# A nanobody against a bacterial SnoaL-like domain

A surface that mixes nonpolar side chains with glycines poses two chemical problems at once. The side chains favor burial away from water, whereas the backbone left exposed at the glycines needs hydrogen-bond partners once it is covered. The target here, a bacterial SnoaL-like domain-containing protein, presented such a site across helices, loops and a short strand. All structures and outcomes described here were computed, and none was measured.

Target sequence: MAAKEVIMAYVEALGKGDVPTAFSYFSEEVQWHQPGNNQFSGLKKGADEIGKMISSMMEVSKGTFALTPNGNLMGNGNLVAMPLRFSGTIDDRKMDMSGIDLFQVEAGKITEIWLFSEDQEAEDTFWGK

Starting nanobody (VHH) sequence: EVQLVESGGGLVQPGGSLRLSCAASRFISSFSAMYWVRQAPGKGLEWVSEIALLMGTIKYPDSVKGRFTISRDNAKNTLYLQMNSLRPEDTAVYYCAARDWWSRVSDDPNDLDYRGQGTLVTVSS

Predicted complex (target, then binder):
């Protein structure tokens, strides 16, 4: 399965709220890199840590955290870039910005992900410490 | 225990509007997706609207697209369905439903983790 097709399937599953199917595309040793200097920043290793991070983001934002595709997937070999827009509200703080998830795919599995945020300072302020 | 309680149903003339509400007993952020489904007299359950809570993806079947709008108010733990331009064929019991984060999605609307008791919408002259 080509790298772009793996990410398309991953995104389609997330679009249905089908988290088990989406996470089945992660390799066992998947690594997720959250940028910046906030409570979620840094390396998440494995599906469990990634899931905990997302659950925590939903909890602290009281379910307002949202993430949508914001353009076509772009491939380069085993790397796939996904433009996205993400937003949320925590009390009176609001976030709404563009970003990119960069995926590395090997043997039909996602092995590594880096998020790039358009306005890192705003994101850090939004999530806080 | 999860409880979903629908309200807002009633009798309305064709062309009219209704807004359904669904109060949840816990943060709706604890679900991977929420739904409206309906059951017309003598028929099975059918999908009416879907919202995937992380991606914000919203889907409607062609039969209601452009007339119905799903929305949510997370602070109030409430899901809404705004129904406009109602037709007699929209007559049904409408159910709010939800799926847990780790539950598999299927195409069968009977295969939902949680479903409320329903609220009756009757569209008649």
């Amino acid at each position: 399965m080509a790298a772009k097709e793996v990410i398309m399937a991953y995104v389609e599953a997330l679009g249905k709220g089908d988290v088990p199917t989406a996470f089945s595309y992660f390799s066992e040793e998947v690594q997720w890199h959250q940028p910046g200097n906030n409570q979620f920043s840094g390396l998440k290793k494995g599906a469990d840590e990634i899931g905990k991070m997302i659950s925590s983001m939903m909890e602290v934002s009281k379910g307002t955290f949202a993430l949508t595709p914001n353009g076509n997937l772009m491939g380069n070999g085993n790397l796939v870039a996904m433009p996205l827009r993400f937003s949320g509200t925590i009390d009176d703080r609001k976030m709404d910005m563009s970003g990119i998830d960069l995926f590395q795919v090997e043997a039909g599995k996602i092995t590594e992900i880096w998020l790039f945020s358009e306005d890192q300072e705003a994101e850090d302020t939004f999530w806080g410490k | 225990e999860v409880q979903l309680v629908e309200s807002g149903g009633g009798l309305v003339q064709p062309g009219g509007s209704l807004r359904l509400s669904c109060a949840a007993s816990r943060f709706i952020s604890s679900f991977s997706a929420m739904y409206w489904v309906r059951q017309a007299p003598g028929k099975g359950l059918e999908w009416v609207s879907e919202i995937a809570l992380l991606m914000g993806t919203i889907k409607y079947p062609d039969s209601v697209k452009g007339r119905f709008t799903i929305s949510r108010d997370n602070a109030k733990n409430t899901l809404y369905l705004q129904m406009n331009s109602l037709r007699p064929e929209d007559t049904a019991v409408y159910y709010c439903a939800a799926r847990d984060w780790w539950s598999r999605v299927s195409d069968d609307p009977n295969d939902l983790d949680y479903r409320g008791q329903g609220t009756l919408v009757t569209v008649s002259s």

Residues are numbered sequentially along each chain, not by an antibody scheme, and CDR1 to CDR3 are the binder's recognition loops. At each step, a script edited the running best, and the variant was compared with it.

## CDR2 against the target helix and strand

In step 1, predicted affinity after Ala52→Ser was essentially unchanged. In CDR2, Ala52 had rested against target Gly15 and Lys16. Serine kept the Gly15 contact, lost Lys16 and hydrogen-bonded to the backbone of target Leu14 and Gly15. These bonds may only have repaid the cost of removing water from the hydroxyl. The starting design remained the running best.

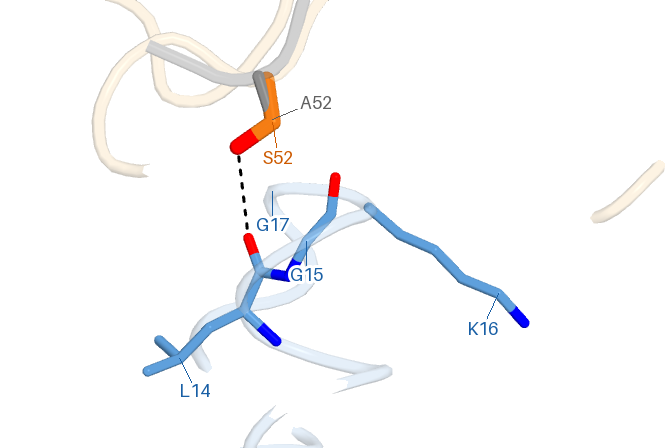
Ala52→Ser, with the old side chain in gray, the new one in orange, and target Leu14, Gly15, Lys16 and Gly17 in blue. Here and below, any dashes link polar atoms that lie close in one sampled model; the text counts only contacts that most of the models share.

With Gly56→Pro in place at step 2, the binder was predicted to bind better. The CDR2 glycine had made no persistent contact, whereas proline lay against Ala66 on the target strand. Its ring added nonpolar surface and may also have stiffened the loop, reducing the flexibility lost on binding. The edit was carried forward.

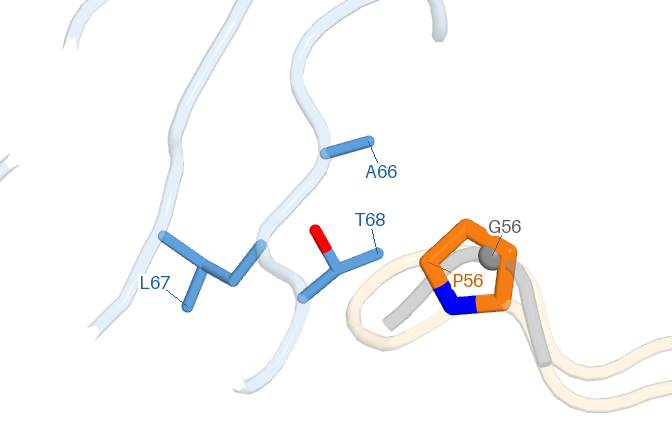
Gly56→Pro beside target Ala66, Leu67 and Thr68.

Relative to the running best, Leu54→Phe in step 3 gave a predicted binder of about equal strength. Leu54 in CDR2 had touched target Ile54, Phe65 and Leu67, and shared a backbone hydrogen bond with Leu67. Phenylalanine preserved these interactions and reached target Leu14, but binder Ser29 lost contact with target Gly63, perhaps offsetting the gain. Leucine was retained.

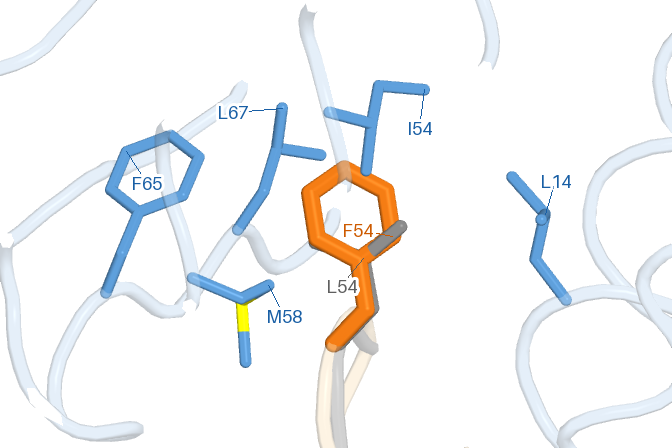
Binder Leu54→Phe among target Leu14, Ile54, Met58, Phe65 and Leu67.

The step 4 variant, Phe27→Trp with Met55→Gln, was expected to bind far less strongly. Phe27 in CDR1 had lacked a consistent partner, while Met55 in CDR2 had covered target Leu14, Leu67 and Pro69. The variant could not be placed reliably on the target. A polar amide probably suited that nonpolar patch poorly, although the tryptophan could also have contributed. Neither edit was kept.

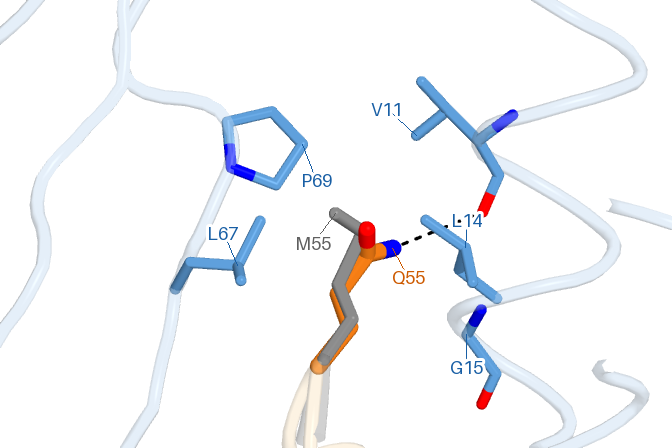
Met55→Gln with target Val11, Leu14, Gly15, Leu67 and Pro69.

Step 5, Thr57→Ser, was computed to be roughly neutral for binding. Both side chains met target Gly15, suggesting that the threonine methyl group mattered little at this CDR2 position. Binder Ser29 again lost target Gly63, and threonine stayed.

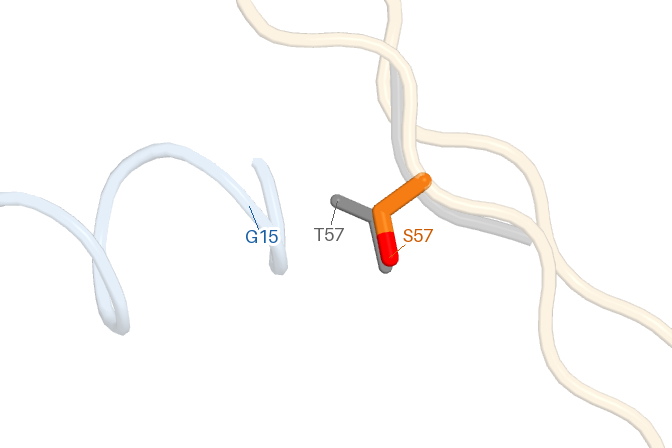
Thr57→Ser next to target Gly15.

## CDR3 and the nonpolar contacts of the neighboring loops

In step 6, modelled binding after Phe27→Ile and Trp101→Met was stronger. Ile27 reached target Lys62, which phenylalanine had not, and Met101 in CDR3 touched target Val19 as tryptophan had. Binder Ser29 and Ala52 lost their packing against target Gly63 and Lys16, respectively. Either the new CDR1 contact or the fit of a flexible methionine might have helped, but their effects were not separated. Both edits were carried forward.

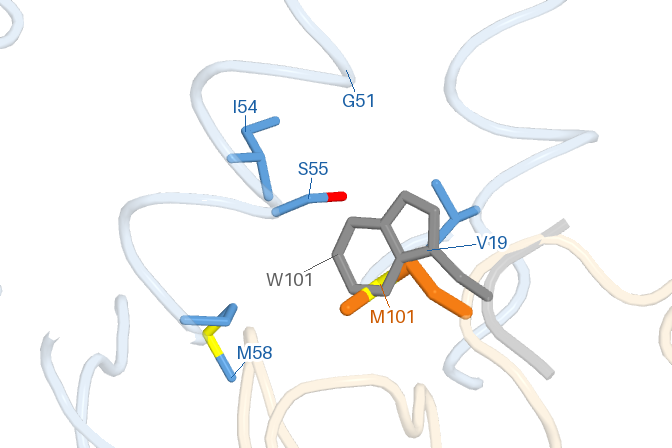
Trp101→Met near target Val19, Gly51, Ile54, Ser55 and Met58.

In step 7, predicted affinity after Leu54→Trp and Val105→Asn was sharply reduced. Leu54 had sat against target Ile54, Phe65 and Leu67, and Val105 in CDR3 against target Asp18. No dependable bound arrangement emerged for the variant. Tryptophan may have been too bulky where phenylalanine had fitted, or asparagine may have disturbed the CDR3 contact. Both edits were dropped.

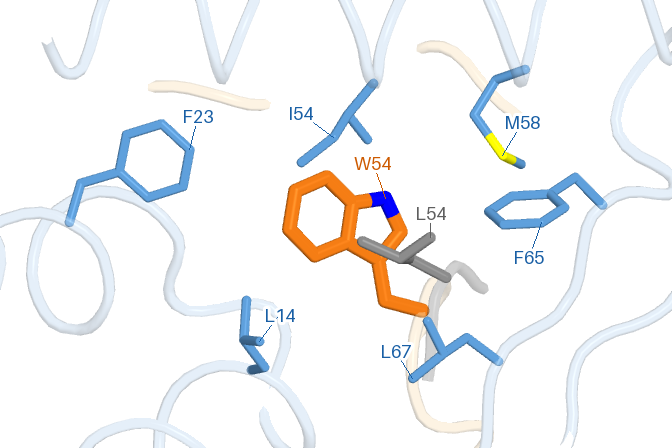
Binder Leu54→Trp among target Leu14, Phe23, Ile54, Met58, Phe65 and Leu67.

With Ser32→Tyr and Met55→Val in place at step 8, the binder was predicted to bind far worse. Ser32 in CDR1 had nestled against target Gly17 and hydrogen-bonded to its backbone, while Met55 had spanned target Val11, Leu14, Gly15, Leu67 and Pro69. The variant's placement was too uncertain to assign contacts. Tyrosine may have crowded the glycine, and the short, branched valine may have lacked methionine's reach. Neither was retained.

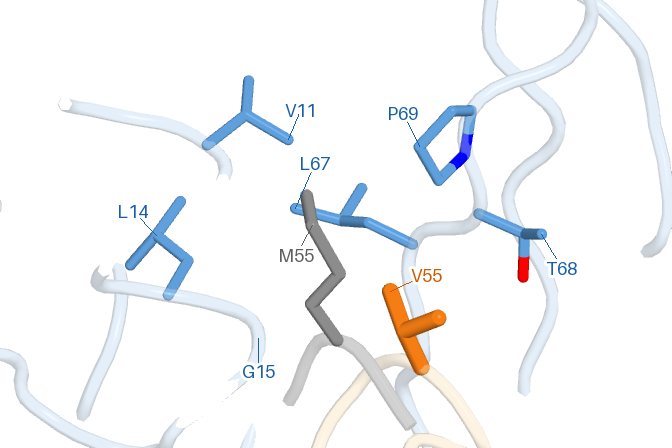
Met55→Val, overlaid on the earlier design's pose, with target Val11, Leu14, Gly15, Leu67 and Pro69.

Relative to the running best, Met55→Ser with Trp102→Met in step 9 gave a much poorer predicted binder. Trp102 in CDR3 had covered target Val19, Phe23 and Gly51, and Met55 the patch around target Leu14 and Leu67. The variant had no well-defined position on the target. Shrinking both side chains plausibly removed too much nonpolar surface, though the share of each was unknown. The running best stood.

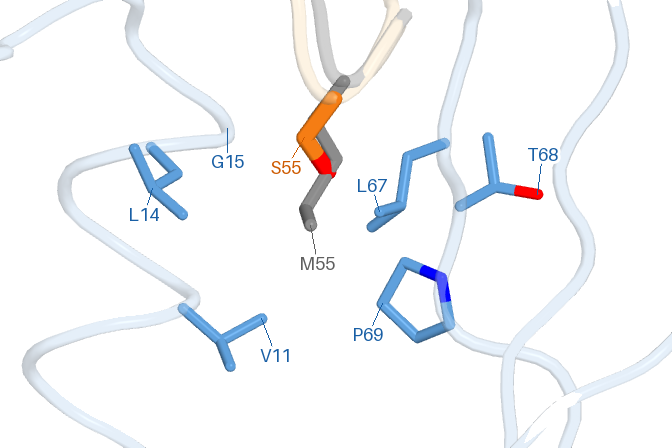
Met55→Ser with target Val11, Leu14, Gly15, Leu67 and Pro69.

Step 10, combining Ala52→Ser and Met101→Phe, was computed to be about neutral for binding. Alanine had only grazed target Leu14 through Gly17, whereas serine hydrogen-bonded to the Gly15 backbone. Phe101 kept target Val19 and added target Ile54. These extra contacts brought no clear benefit, and the pair was not adopted.

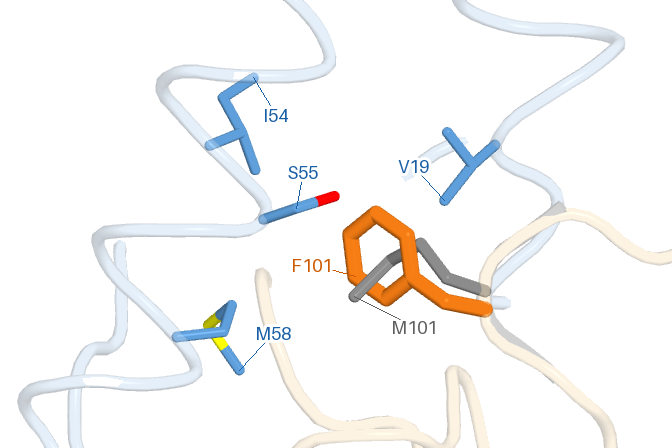
Met101→Phe near target Val19, Ile54, Ser55 and Met58.

In step 11, modelled binding after Ile28→Phe and Met101→Phe was much the same. Ile28 in CDR1 had made no lasting contact, and Phe28 merely brushed target Gly63. Phe101 again added target Ile54, and binder Arg104 gained a hydrogen bond to target Thr21. Together with step 10, this suggested that position 101 tolerated either methionine or phenylalanine. Neither edit was kept.

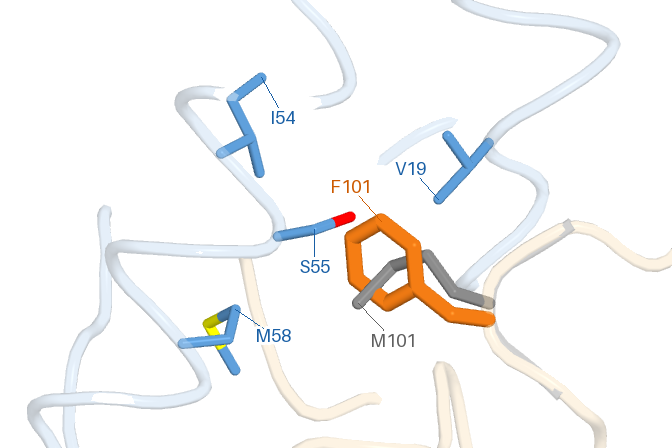
Met101→Phe alongside target Val19, Ile54, Ser55 and Met58.

## CDR1 and CDR2 at the target loops

In step 12, predicted affinity after Leu54→Tyr was reduced. Tyrosine kept target Ile54, Phe65 and the backbone bond to Leu67, but exchanged packing against Leu67 for Leu14 and Met58. Binder Ile27, Ser29 and framework Asn74 lost target Lys62, Met58 and Thr64, respectively. Because phenylalanine had been tolerated in an earlier design, the added hydroxyl may have fitted these nonpolar surroundings poorly and shifted the binder. Leucine stayed.

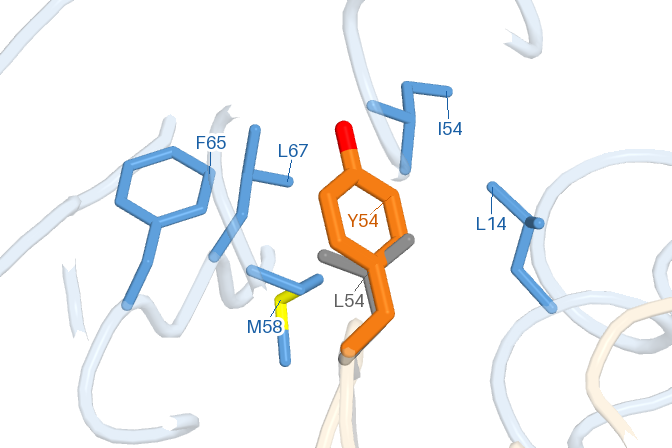
Binder Leu54→Tyr among target Leu14, Ile54, Met58, Phe65 and Leu67.

With Ser29→Asn and Ser103→Trp in place at step 13, the binder was expected to bind far worse. Ser29 in CDR1 had leaned on target Met58, and Ser103 in CDR3 had lightly touched target Pro20. No trustworthy complex was obtained, so the cause remained open, although either larger side chain might have lacked room. Both edits were discarded.

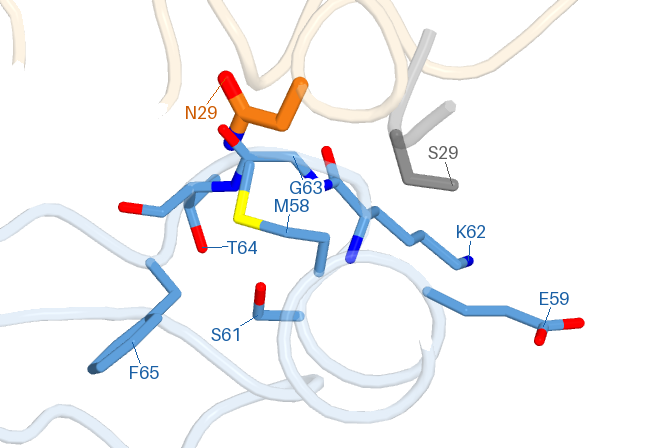
Ser29→Asn, overlaid on the earlier design's pose, near target Met58, Lys62, Gly63 and Phe65.

Relative to the running best, Ser32→Glu in step 14 gave a far weaker predicted binder. Glutamate lost serine's hydrogen bond to target Gly17 and scarcely reached that residue. Binder Ile27, Ser29 and Asn74 lost the same partners as in step 12. Meanwhile, binder Leu53 met target Met58, Met101 met target Ile54, and Arg99 bonded to the target Gly17 backbone, without making up the loss. A long, charged side chain apparently could not occupy serine's close position, and serine was retained.

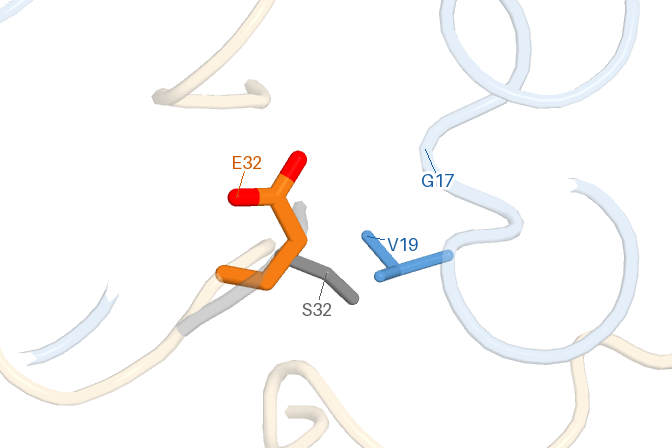
Ser32→Glu beside target Gly17 and Val19.

The step 15 variant, Ser30→Lys with Ala52→Ser, was predicted to bind more strongly. Ser52 replaced alanine's glancing contacts with a hydrogen bond to the target Gly15 backbone. Position 30 in CDR1 had no stable partner before or after, and binder Ile27 lost target Lys62. The contacts did not explain the gain, since variants with Ser52 had been neutral in steps 1 and 10. Lysine might have added long-range attraction to the acidic target, but it was never tested alone. Both edits were kept.

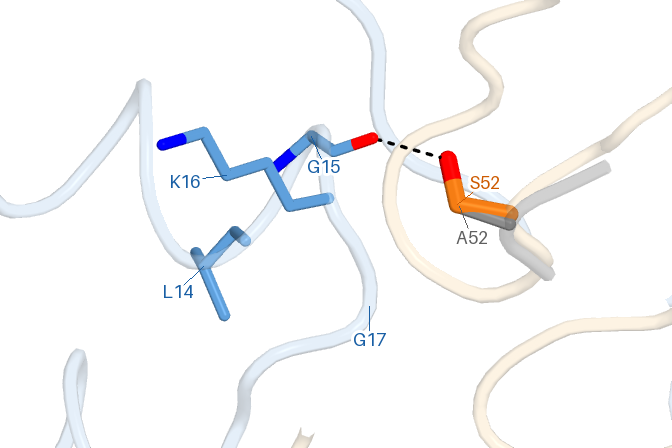
Ala52→Ser beside target Leu14, Gly15, Lys16 and Gly17.

## The whole interface

The best design overall carried Phe27→Ile, Ser30→Lys, Ala52→Ser, Gly56→Pro and Trp101→Met. It was predicted to bind far better than the starting design, with moderate confidence in the modelled interface.

Final sequence: EVQLVESGGGLVQPGGSLRLSCAASRIISKFSAMYWVRQAPGKGLEWVSEISLLMPTIKYPDSVKGRFTISRDNAKNTLYLQMNSLRPEDTAVYYCAARDMWSRVSDDPNDLDYRGQGTLVTVSS

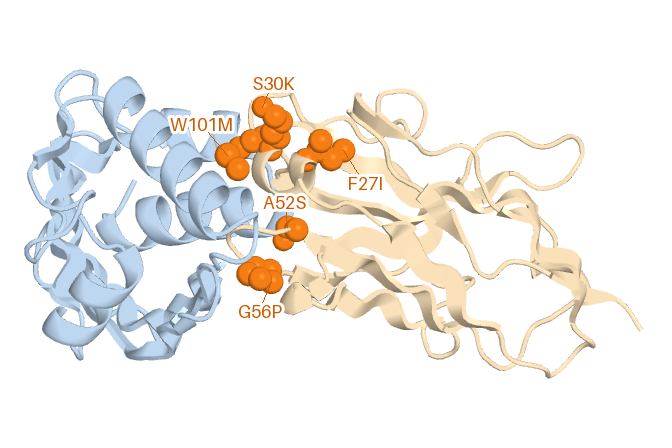
The final complex, with the target in pale blue, the binder in pale orange and the side chains that differ from the start as orange spheres.

The predictions favored a nonpolar CDR2 against the target strand and adjoining helix. This meant leucine or phenylalanine at binder position 54, backbone-bonded to target Leu67, a long methionine at 55 across target Leu14, Leu67 and Pro69, and proline at 56 against target Ala66. Only the proline improved the design as a lone edit. In CDR3, the favored designs held Trp102 against target Val19 and Phe23, with methionine or phenylalanine at 101.

At the target's exposed backbone, the predictions favored small hydroxyl side chains: binder Ser32 at target Gly17, and serine or threonine at 57 beside target Gly15. Ser52 also suited Gly15, although a gain appeared only alongside Lys30, just as Ile27 was favored only as tested with Met101.

The clearest choices to avoid were glutamate at 32 and tyrosine at 54. Every variant that replaced Met55 also fared far worse, as did those with Asn29, Tyr32, Trp54, Met102, Trp103 or Asn105, but each carried a second edit, so these cautions were less certain.